# Swapping side chains on a minibinder for a phage head-tail adapter protein

The target, a phage head-tail adapter protein or possibly one domain of it: MRLLAGLFEGVESETPYGGRAVSWNALGSVWLKPGPRHRREKSEPGGARTSETMAAEARADPRLTEDRVLRFGGADWRIRSAETVGGIAILTLERTT

The starting minibinder, 84 residues long: SESEEASEVIDEIEDEFEDMVFRMRKKAKSKSAKKILEKYARKMGKLMDKVENGEISLKAARKKAARLLRELEEKIEEAVKKLQ

Here is the predicted structure of the unmutated complex.
Amino acid sequence: MRLLAGLFEGVESETPYGGRAVSWNALGSVWLKPGPRHRREKSEPGGARTSETMAAEARADPRLTEDRVLRFGGADWRIRSAETVGGIAILTLERTT
Amino acid sequence: SESEEASEVIDEIEDEFEDMVFRMRKKAKSKSAKKILEKYARKMGKLMDKVENGEISLKAARKKAARLLRELEEKIEEAVKKLQ
Repeated sequence: MRLLAGLFEGVESETPYGGRAVSWNALGSVWLKPGPRHRREKSEPGGARTSETMAAEARADPRLTEDRVLRFGGADWRIRSAETVGGIAILTLERTT
Repeated sequence: SESEEASEVIDEIEDEFEDMVFRMRKKAKSKSAKKILEKYARKMGKLMDKVENGEISLKAARKKAARLLRELEEKIEEAVKKLQ
């Protein structure tokens, strides 16, 4: 059940044209125990929208903060929340890809 | 307790694997190297699950983890040499 994820943070920079660009810095890897997944489809003007969230557990790790990204299983998962209880990080993840 | 001893072994294995991946990060950029990494991460994850479930002794688990780490390093080095 345990799987290894890559951990990333976004770094914004200004382009030569005055716009904003985001690059992703690798921070290392994290072992996860995936939990329940929830997928929701919502029909809206402009087309269907899908959201997918997942609970996960990891060892307590100060690198696991909101808006950082865990990459595993061919997809990217943004950390929506992280709470540490008894040495365990309890994560709620939202799929972004 | 037995549960706490298993947790300590799992923590050690997680640390050792994460350290190995970090040390090889610049070498393991190719598609083939990433596939090797995924294969060994799956093997190690299964091993840690067995430790947690009491399906393997802690001594045997440590021995197998060490072997998997050696194999991972060797396979990555082989893959890097093939791309030179």

The target site combines strand residues, including L4, S29, W31, K33 and R59, with loop residues M1, R2 and R63. It offers greasy surface alongside positive charge. The binder meets it with two helices: the first contributes I10, D11, E14, D15, F17 and E18, and the second A41, M44, M48, D49 and E52.

Each mutant is built on the running best and compared with it. Every structure and outcome here is computed rather than measured.

## E14F/F17Y/E52Y

What happens with aromatic swaps on both helices?

Result: The mutant is predicted to be severely damaging, and no reliable bound structure emerges. Binder E14 had formed salt bridges with target R2 and R59, and E52 with R2 and K33, while F17 lay against target L4 and W31. Neutral rings cannot replace those charge pairs, which is a plausible cause.

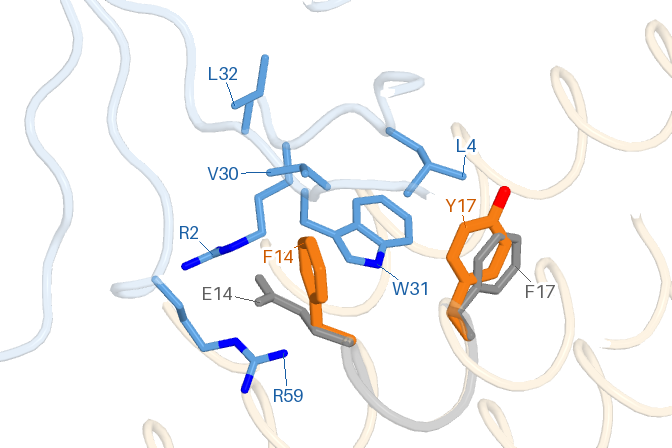
E14F and F17Y, overlaid on the earlier pose near target R2, L4, W31 and R59, with old side chains gray, new ones orange and target residues blue. The close-ups each come from a single predicted structure, whose polar contacts are dashed; a bond that most other predictions lack is treated as absent in the text.

## R23K/M48F

How does a ring at 48 fare alongside a conservative swap on the first helix?

Result: Together they are predicted to be very damaging. Position 23 makes no lasting target contact either way. Binder F48 touches target R2 and W31 as methionine did, but neighboring D49 loses its salt bridge to R2. The rigid ring may disturb how that arginine sits.

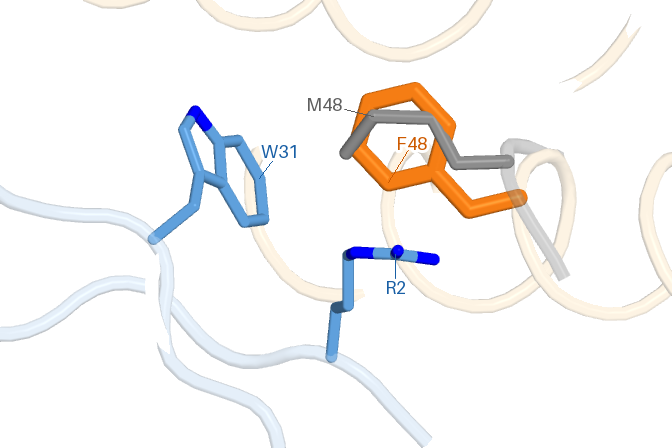
M48F beside target R2 and W31.

## K39R/M48F

What if M48F comes with a swap on the second helix?

Result: This pairing is also predicted to be highly damaging. Position 39 stays clear of the target. Binder D49 again loses target R2, and D11 trades its salt bridge with target R59 for a backbone hydrogen bond. M48F is the shared swap and the likely culprit, though it is never tested alone.

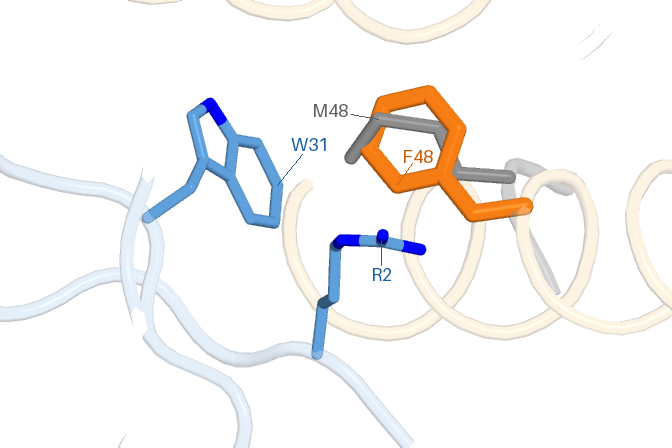
M48F with target R2 and W31.

## E14G/K35Q

What follows from removing the side chain at 14 and neutralizing 35?

Result: The change is predicted to be severely damaging. Position 35 has no stable target contact. Binder G14 gives up the salt bridges to target R2 and R59 and only grazes W31, and binder E18 loses its bridge to R59 too. Glycine's poor helix propensity may add to the cost.

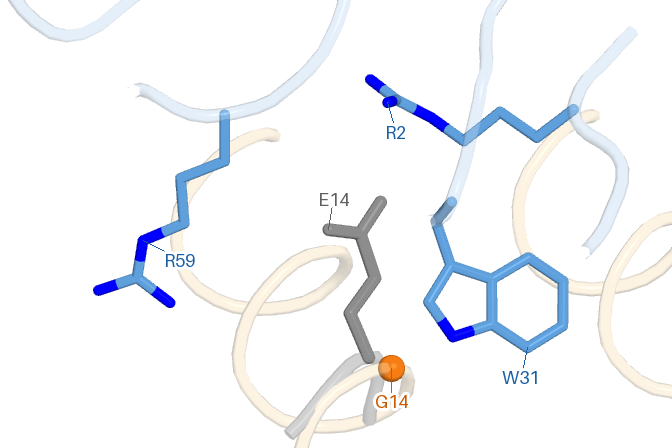
E14G among target R2, W31 and R59.

## D15L/R42K/G45A

How do two nonpolar swaps and an arginine-to-lysine exchange play out?

Result: This mutant is predicted to be advantageous and becomes the running best, carrying all three swaps forward. Binder L15 rests against target R59 in place of a salt bridge; arginine's long hydrocarbon stem can suit a greasy neighbor. Where G45 only brushed target R2 and W31, A45 nestles against M1 and R2, and alanine generally steadies a helix. Position 42 stays out of contact.

Elsewhere, binder E18 gains a hydrogen bond to the backbone of target W31, while I10 loosens from target R2 and D11 loses its bridge to R59. No single swap can claim the gain.

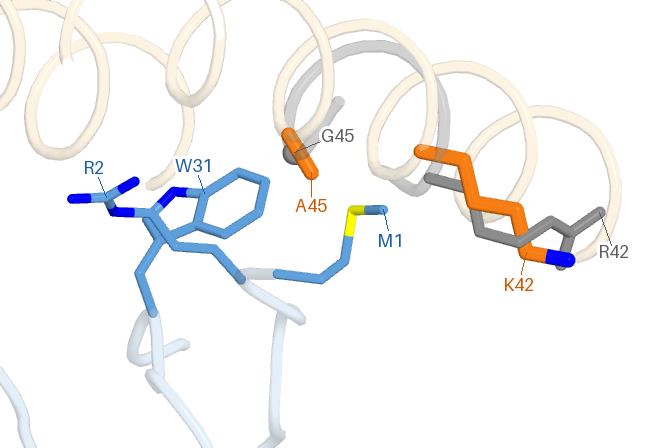
G45A and R42K, shown with target M1, R2 and W31.

## E14I/F17T/E18L

What does reworking the middle of the first helix do?

Result: It is predicted to be severely damaging, leaving no trustworthy pose. Binder E14 and E18 had both paired with target R59 and hydrogen bonded to W31, and F17 had covered target L4 and W31. Isoleucine and leucine bring no charge, and threonine is probably too small to replace the ring.

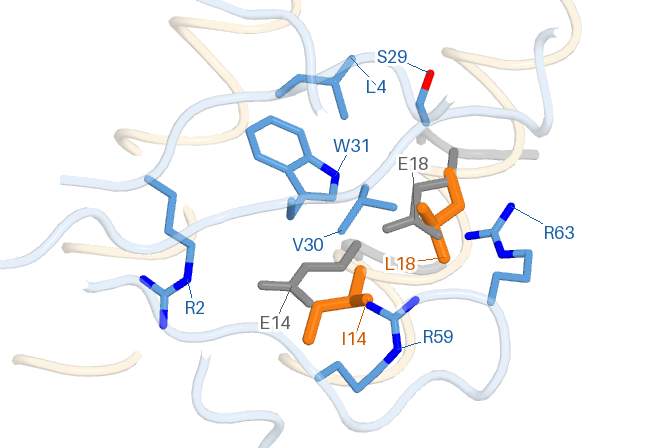
E18L and E14I, superimposed on the earlier pose near target R2, S29, W31 and R59.

## F17W/E52K

How about a larger ring at 17 and a reversed charge at 52?

Result: The pair is predicted to be highly damaging, and the binder cannot be placed with confidence. Lysine puts positive charge where binder E52 had paired with target R2 and K33, so repulsion is plausible. Tryptophan may also overfill the space F17 occupied beside target L4 and W31.

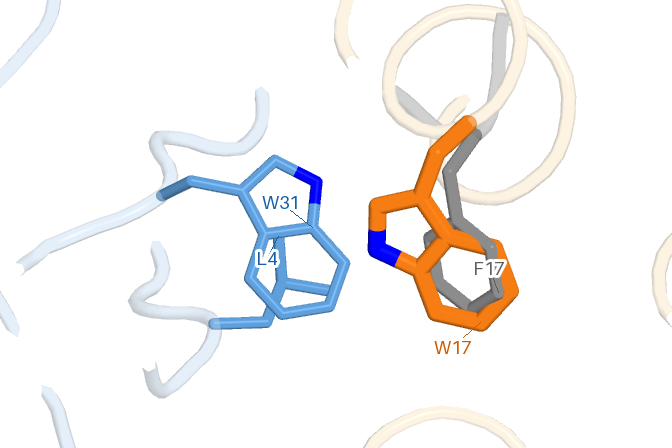
F17W, overlaid on the earlier pose beside target L4 and W31.

## L15V/A28I

What comes of branched side chains at 15 and in the loop at 28?

Result: These swaps are predicted to be advantageous, and both pass into the new running best. Binder V15 leans on target R59 as leucine did, while position 28 has no persistent target contact before or after. The contacts do not explain the gain or show which swap supplies it.

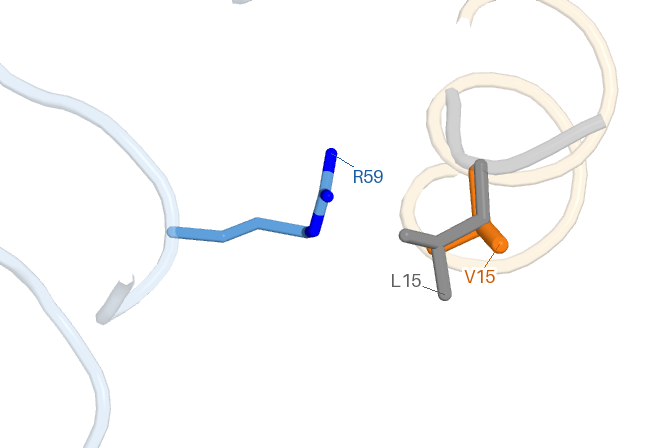
L15V next to target R59.

## V21P/D49S

What happens with proline in the first helix and serine in the second?

Result: The combination is predicted to be very damaging. Binder S49 loses the aspartate's salt bridge to target R2 and hardly reaches M1. P21 skims target L4 and S29 just as valine did, but proline lacks the backbone NH that a helix uses for hydrogen bonding. Either swap could be costly.

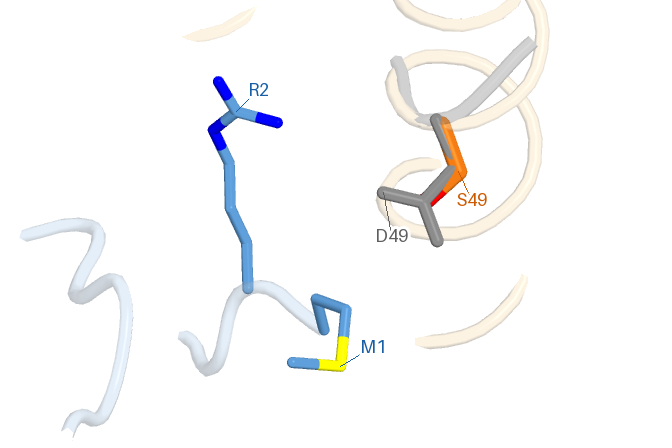
D49S near target M1 and R2.

## D11V/K46L

What if two charged residues at the rim become greasy?

Result: This is predicted to be severely damaging, with no dependable complex. Binder D11 had lain against target R59, and K46 only brushed target M1. Those modest contacts do not readily explain so large a loss, although an acid near R59 may help even without a salt bridge.

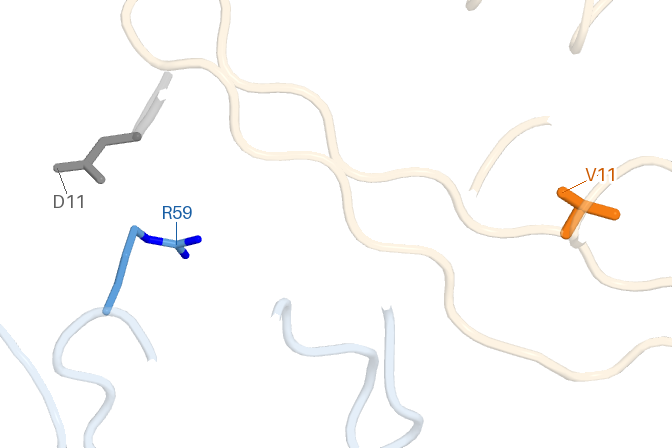
D11V, superimposed on the earlier pose beside target R59.

## V15L/F17E/E52F

Can the ring and the acid at 17 and 52 trade places as leucine returns to 15?

Result: The mutant is predicted to be highly damaging, and its placement is uncertain. L15 belonged to an earlier running best, so the other swaps are likelier causes. Binder E17 brings charge to the nonpolar patch at target L4 and W31, while F52 cannot form salt bridges with target R2 and K33.

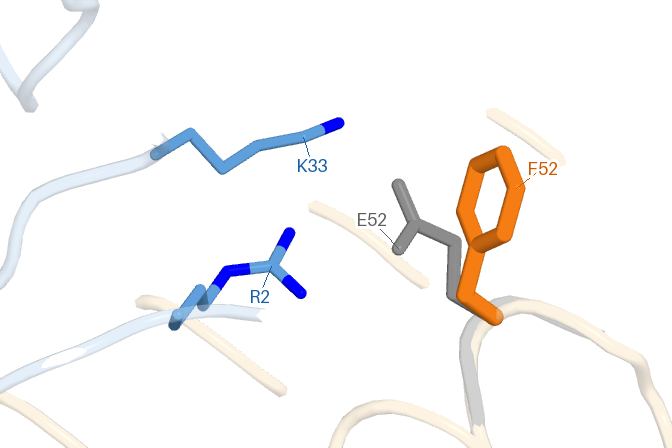
E52F, overlaid on the earlier pose near target R2 and K33.

## I10V/D11N/L37F

How do three swaps around the edge of the interface fare?

Result: They are predicted to be damaging, though less so than the earlier setbacks. Binder V10 still grazes target R2, N11 still lies against target R59, and F37 makes fuller contact with target L4 than leucine did. The contacts show no obvious loss; removing the negative charge near R59 is one possible explanation.

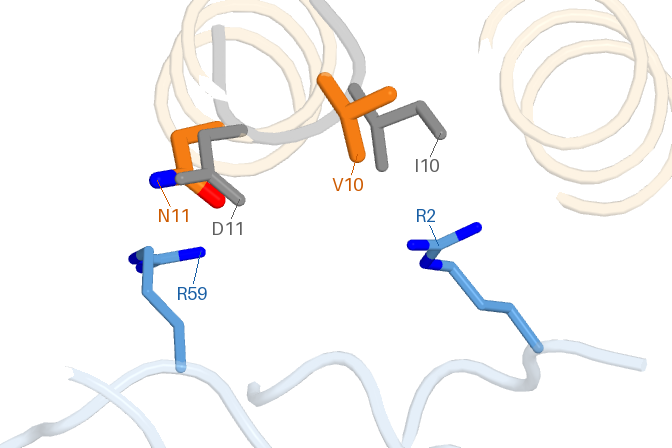
D11N and I10V with target R2 and R59.

## V15A/E18K

What does trimming 15 and reversing the charge at 18 do?

Result: The two are predicted to be severely damaging. Binder K18 still touches target W31, but loses the backbone hydrogen bond and the R59 salt bridge, and brings positive charge close to target R63. A15 scarcely reaches R59, and binder E14 loses its bridge there as well. This basic patch appears to favor an acid.

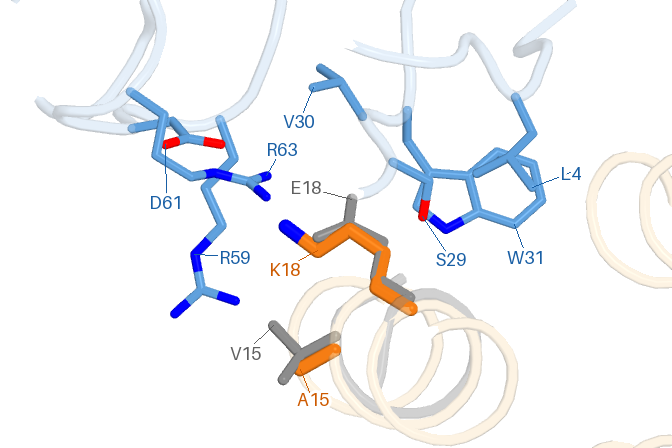
E18K and V15A near target S29, W31, R59 and R63.

## E18M/A45K

What happens with methionine at 18 and lysine at 45?

Result: This mutant is predicted to be very damaging and yields no credible pose. Methionine cannot reproduce binder E18's charge pairing with target R59. Lysine puts a long, positive side chain where binder A45 fitted against target M1 and R2, which could cause both crowding and repulsion.

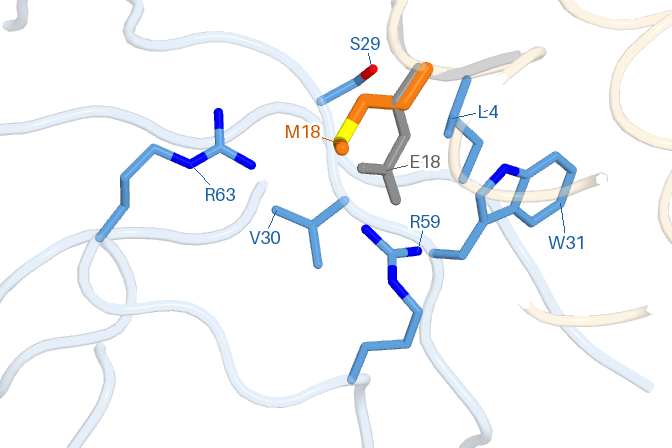
E18M, superimposed on the earlier pose near target S29, W31, R59 and R63.

## V15D/E18F/D49Y

What if aspartate returns to 15 while 18 and 49 become aromatic?

Result: The set is predicted to be severely damaging, with no binding mode that can be trusted. The rings remove the acids behind binder E18's bridge to target R59 and D49's bridge to target R2. D15 paired with R59 in the starting design, but does not appear to compensate here.

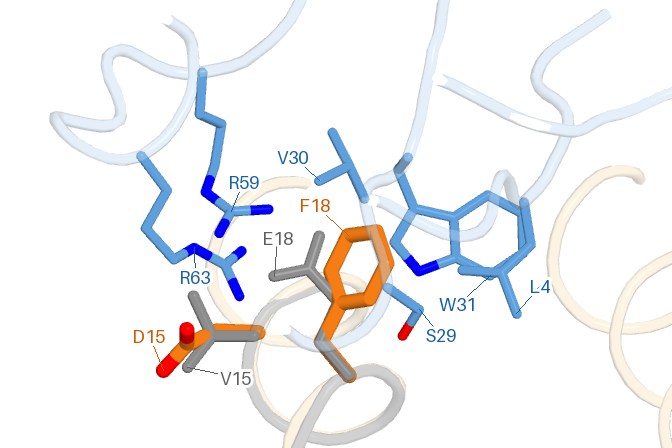
E18F and V15D, overlaid on the earlier pose near target W31, R59 and R63.

## L37H/M48I

How does the second helix respond to histidine at 37 and isoleucine at 48?

Result: These swaps are predicted to be highly damaging. Binder H37, like leucine, only skims target L4. I48 keeps target R2 but loses W31, which binder A45 now touches, and D49 lets go of target M1 and R2. Both replacements tried for M48 thus coincide with losing D49's salt bridge, suggesting that flexible, unbranched methionine fits this corner.

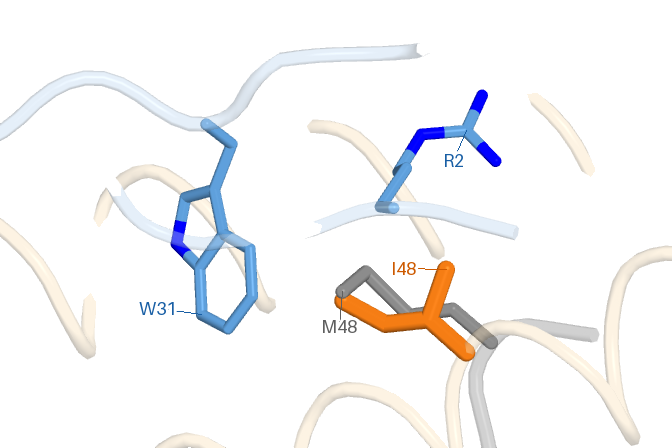
M48I beside target R2 and W31.

## F17Y/E18P/E52M

What follows from a hydroxyl at 17, proline at 18 and methionine at 52?

Result: The trio is predicted to be severely damaging, and the modelled complex is unreliable. The binder gives up the acids that paired with target R59, R2 and K33, and proline may distort its first helix. Any effect of Y17 near target L4 and W31 cannot be separated from those changes.

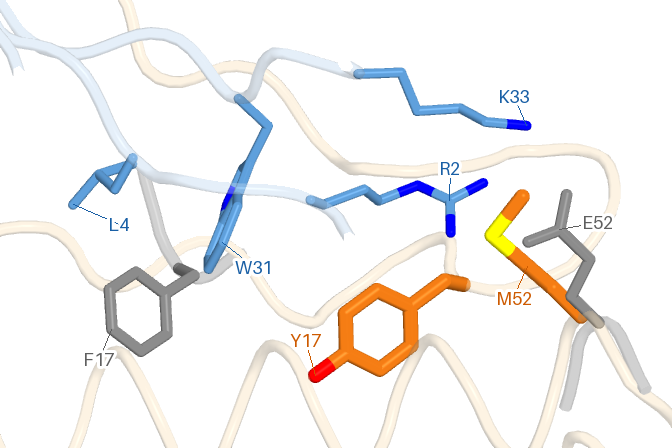
E52M and F17Y, superimposed on the earlier pose near target R2, L4, W31 and K33.

## D11Q/E18D

What about an amide at 11 and a shorter acid at 18?

Result: The mutant is predicted to be very damaging. Binder Q11 still rests against target R59. D18 hydrogen bonds to target S29 and W31 but no longer bridges to R59. Binder E14 loses its backbone hydrogen bond with W31, while I10 moves closer to target R2. Glutamate's reach may matter, though the lost charge at 11 could also contribute.

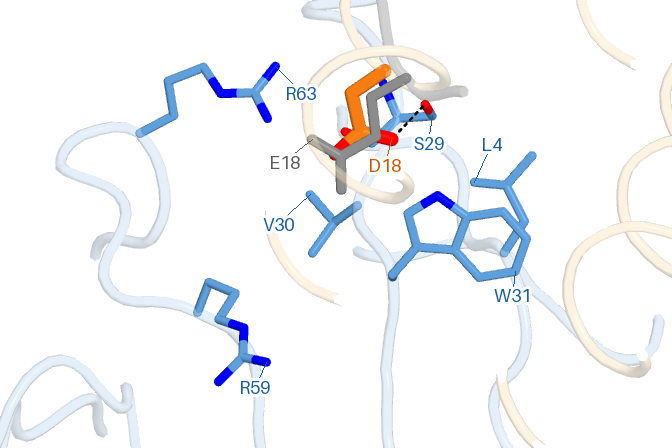
E18D among target S29, W31, R59 and R63.

## E14F/V15Q/F22Y

How do phenylalanine at 14, glutamine at 15 and tyrosine at 22 combine?

Result: They are predicted to be severely damaging. Binder F14 touches target R2 and W31 and keeps the backbone hydrogen bond, but forfeits the salt bridges to R2 and R59. Q15 hydrogen bonds to target R59, and Y22 only grazes target G28. On the other helix, M48 loses target R2 and W31, and D49 loses M1, perhaps because the new ring at 14 crowds that region.

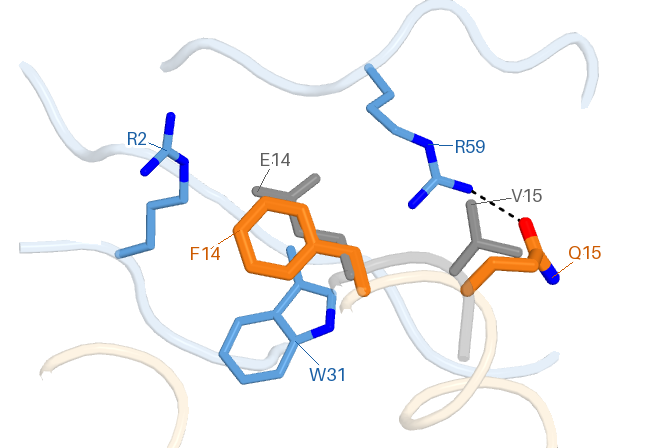
E14F and V15Q with target R2, W31 and R59.

## What this target wants from a binder

The overall best design carries D15V/A28I/R42K/G45A: SESEEASEVIDEIEVEFEDMVFRMRKKIKSKSAKKILEKYAKKMAKLMDKVENGEISLKAARKKAARLLRELEEKIEEAVKKLQ

It is predicted to be strongly advantageous over the start, and its interface is modelled with confidence.

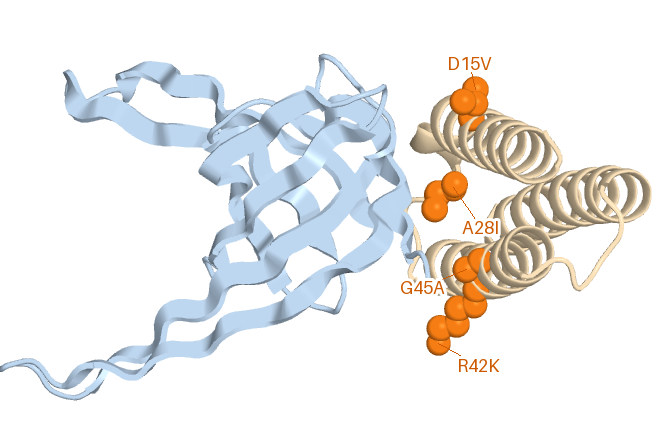
The whole final complex, with the target pale blue, the binder pale orange and side chains that differ from the start as orange spheres.

The predictions favor a nonpolar center bordered by acids. Binder F17, M44 and M48 cover target W31, while F17 and A41 meet target L4. Phenylalanine at 17 and methionine at 48 remain the preferred choices. Alanine at 45 fits against target M1 and R2, and valine or leucine at 15 lies along target R59, although both positions changed only alongside other swaps.

Around that center, the models favor binder E14 between target R2 and R59, E18 reaching R59 and the W31 backbone, D49 paired with R2, and E52 paired with R2 and K33. Binder D11 also looks worth keeping near R59.

The predictions argue against neutralizing those acids, shortening E18, placing lysine opposite the target's basic residues, or introducing proline or glycine into the first helix. Since every mutant combines swaps, the overall pattern is firmer than the verdict on any single residue.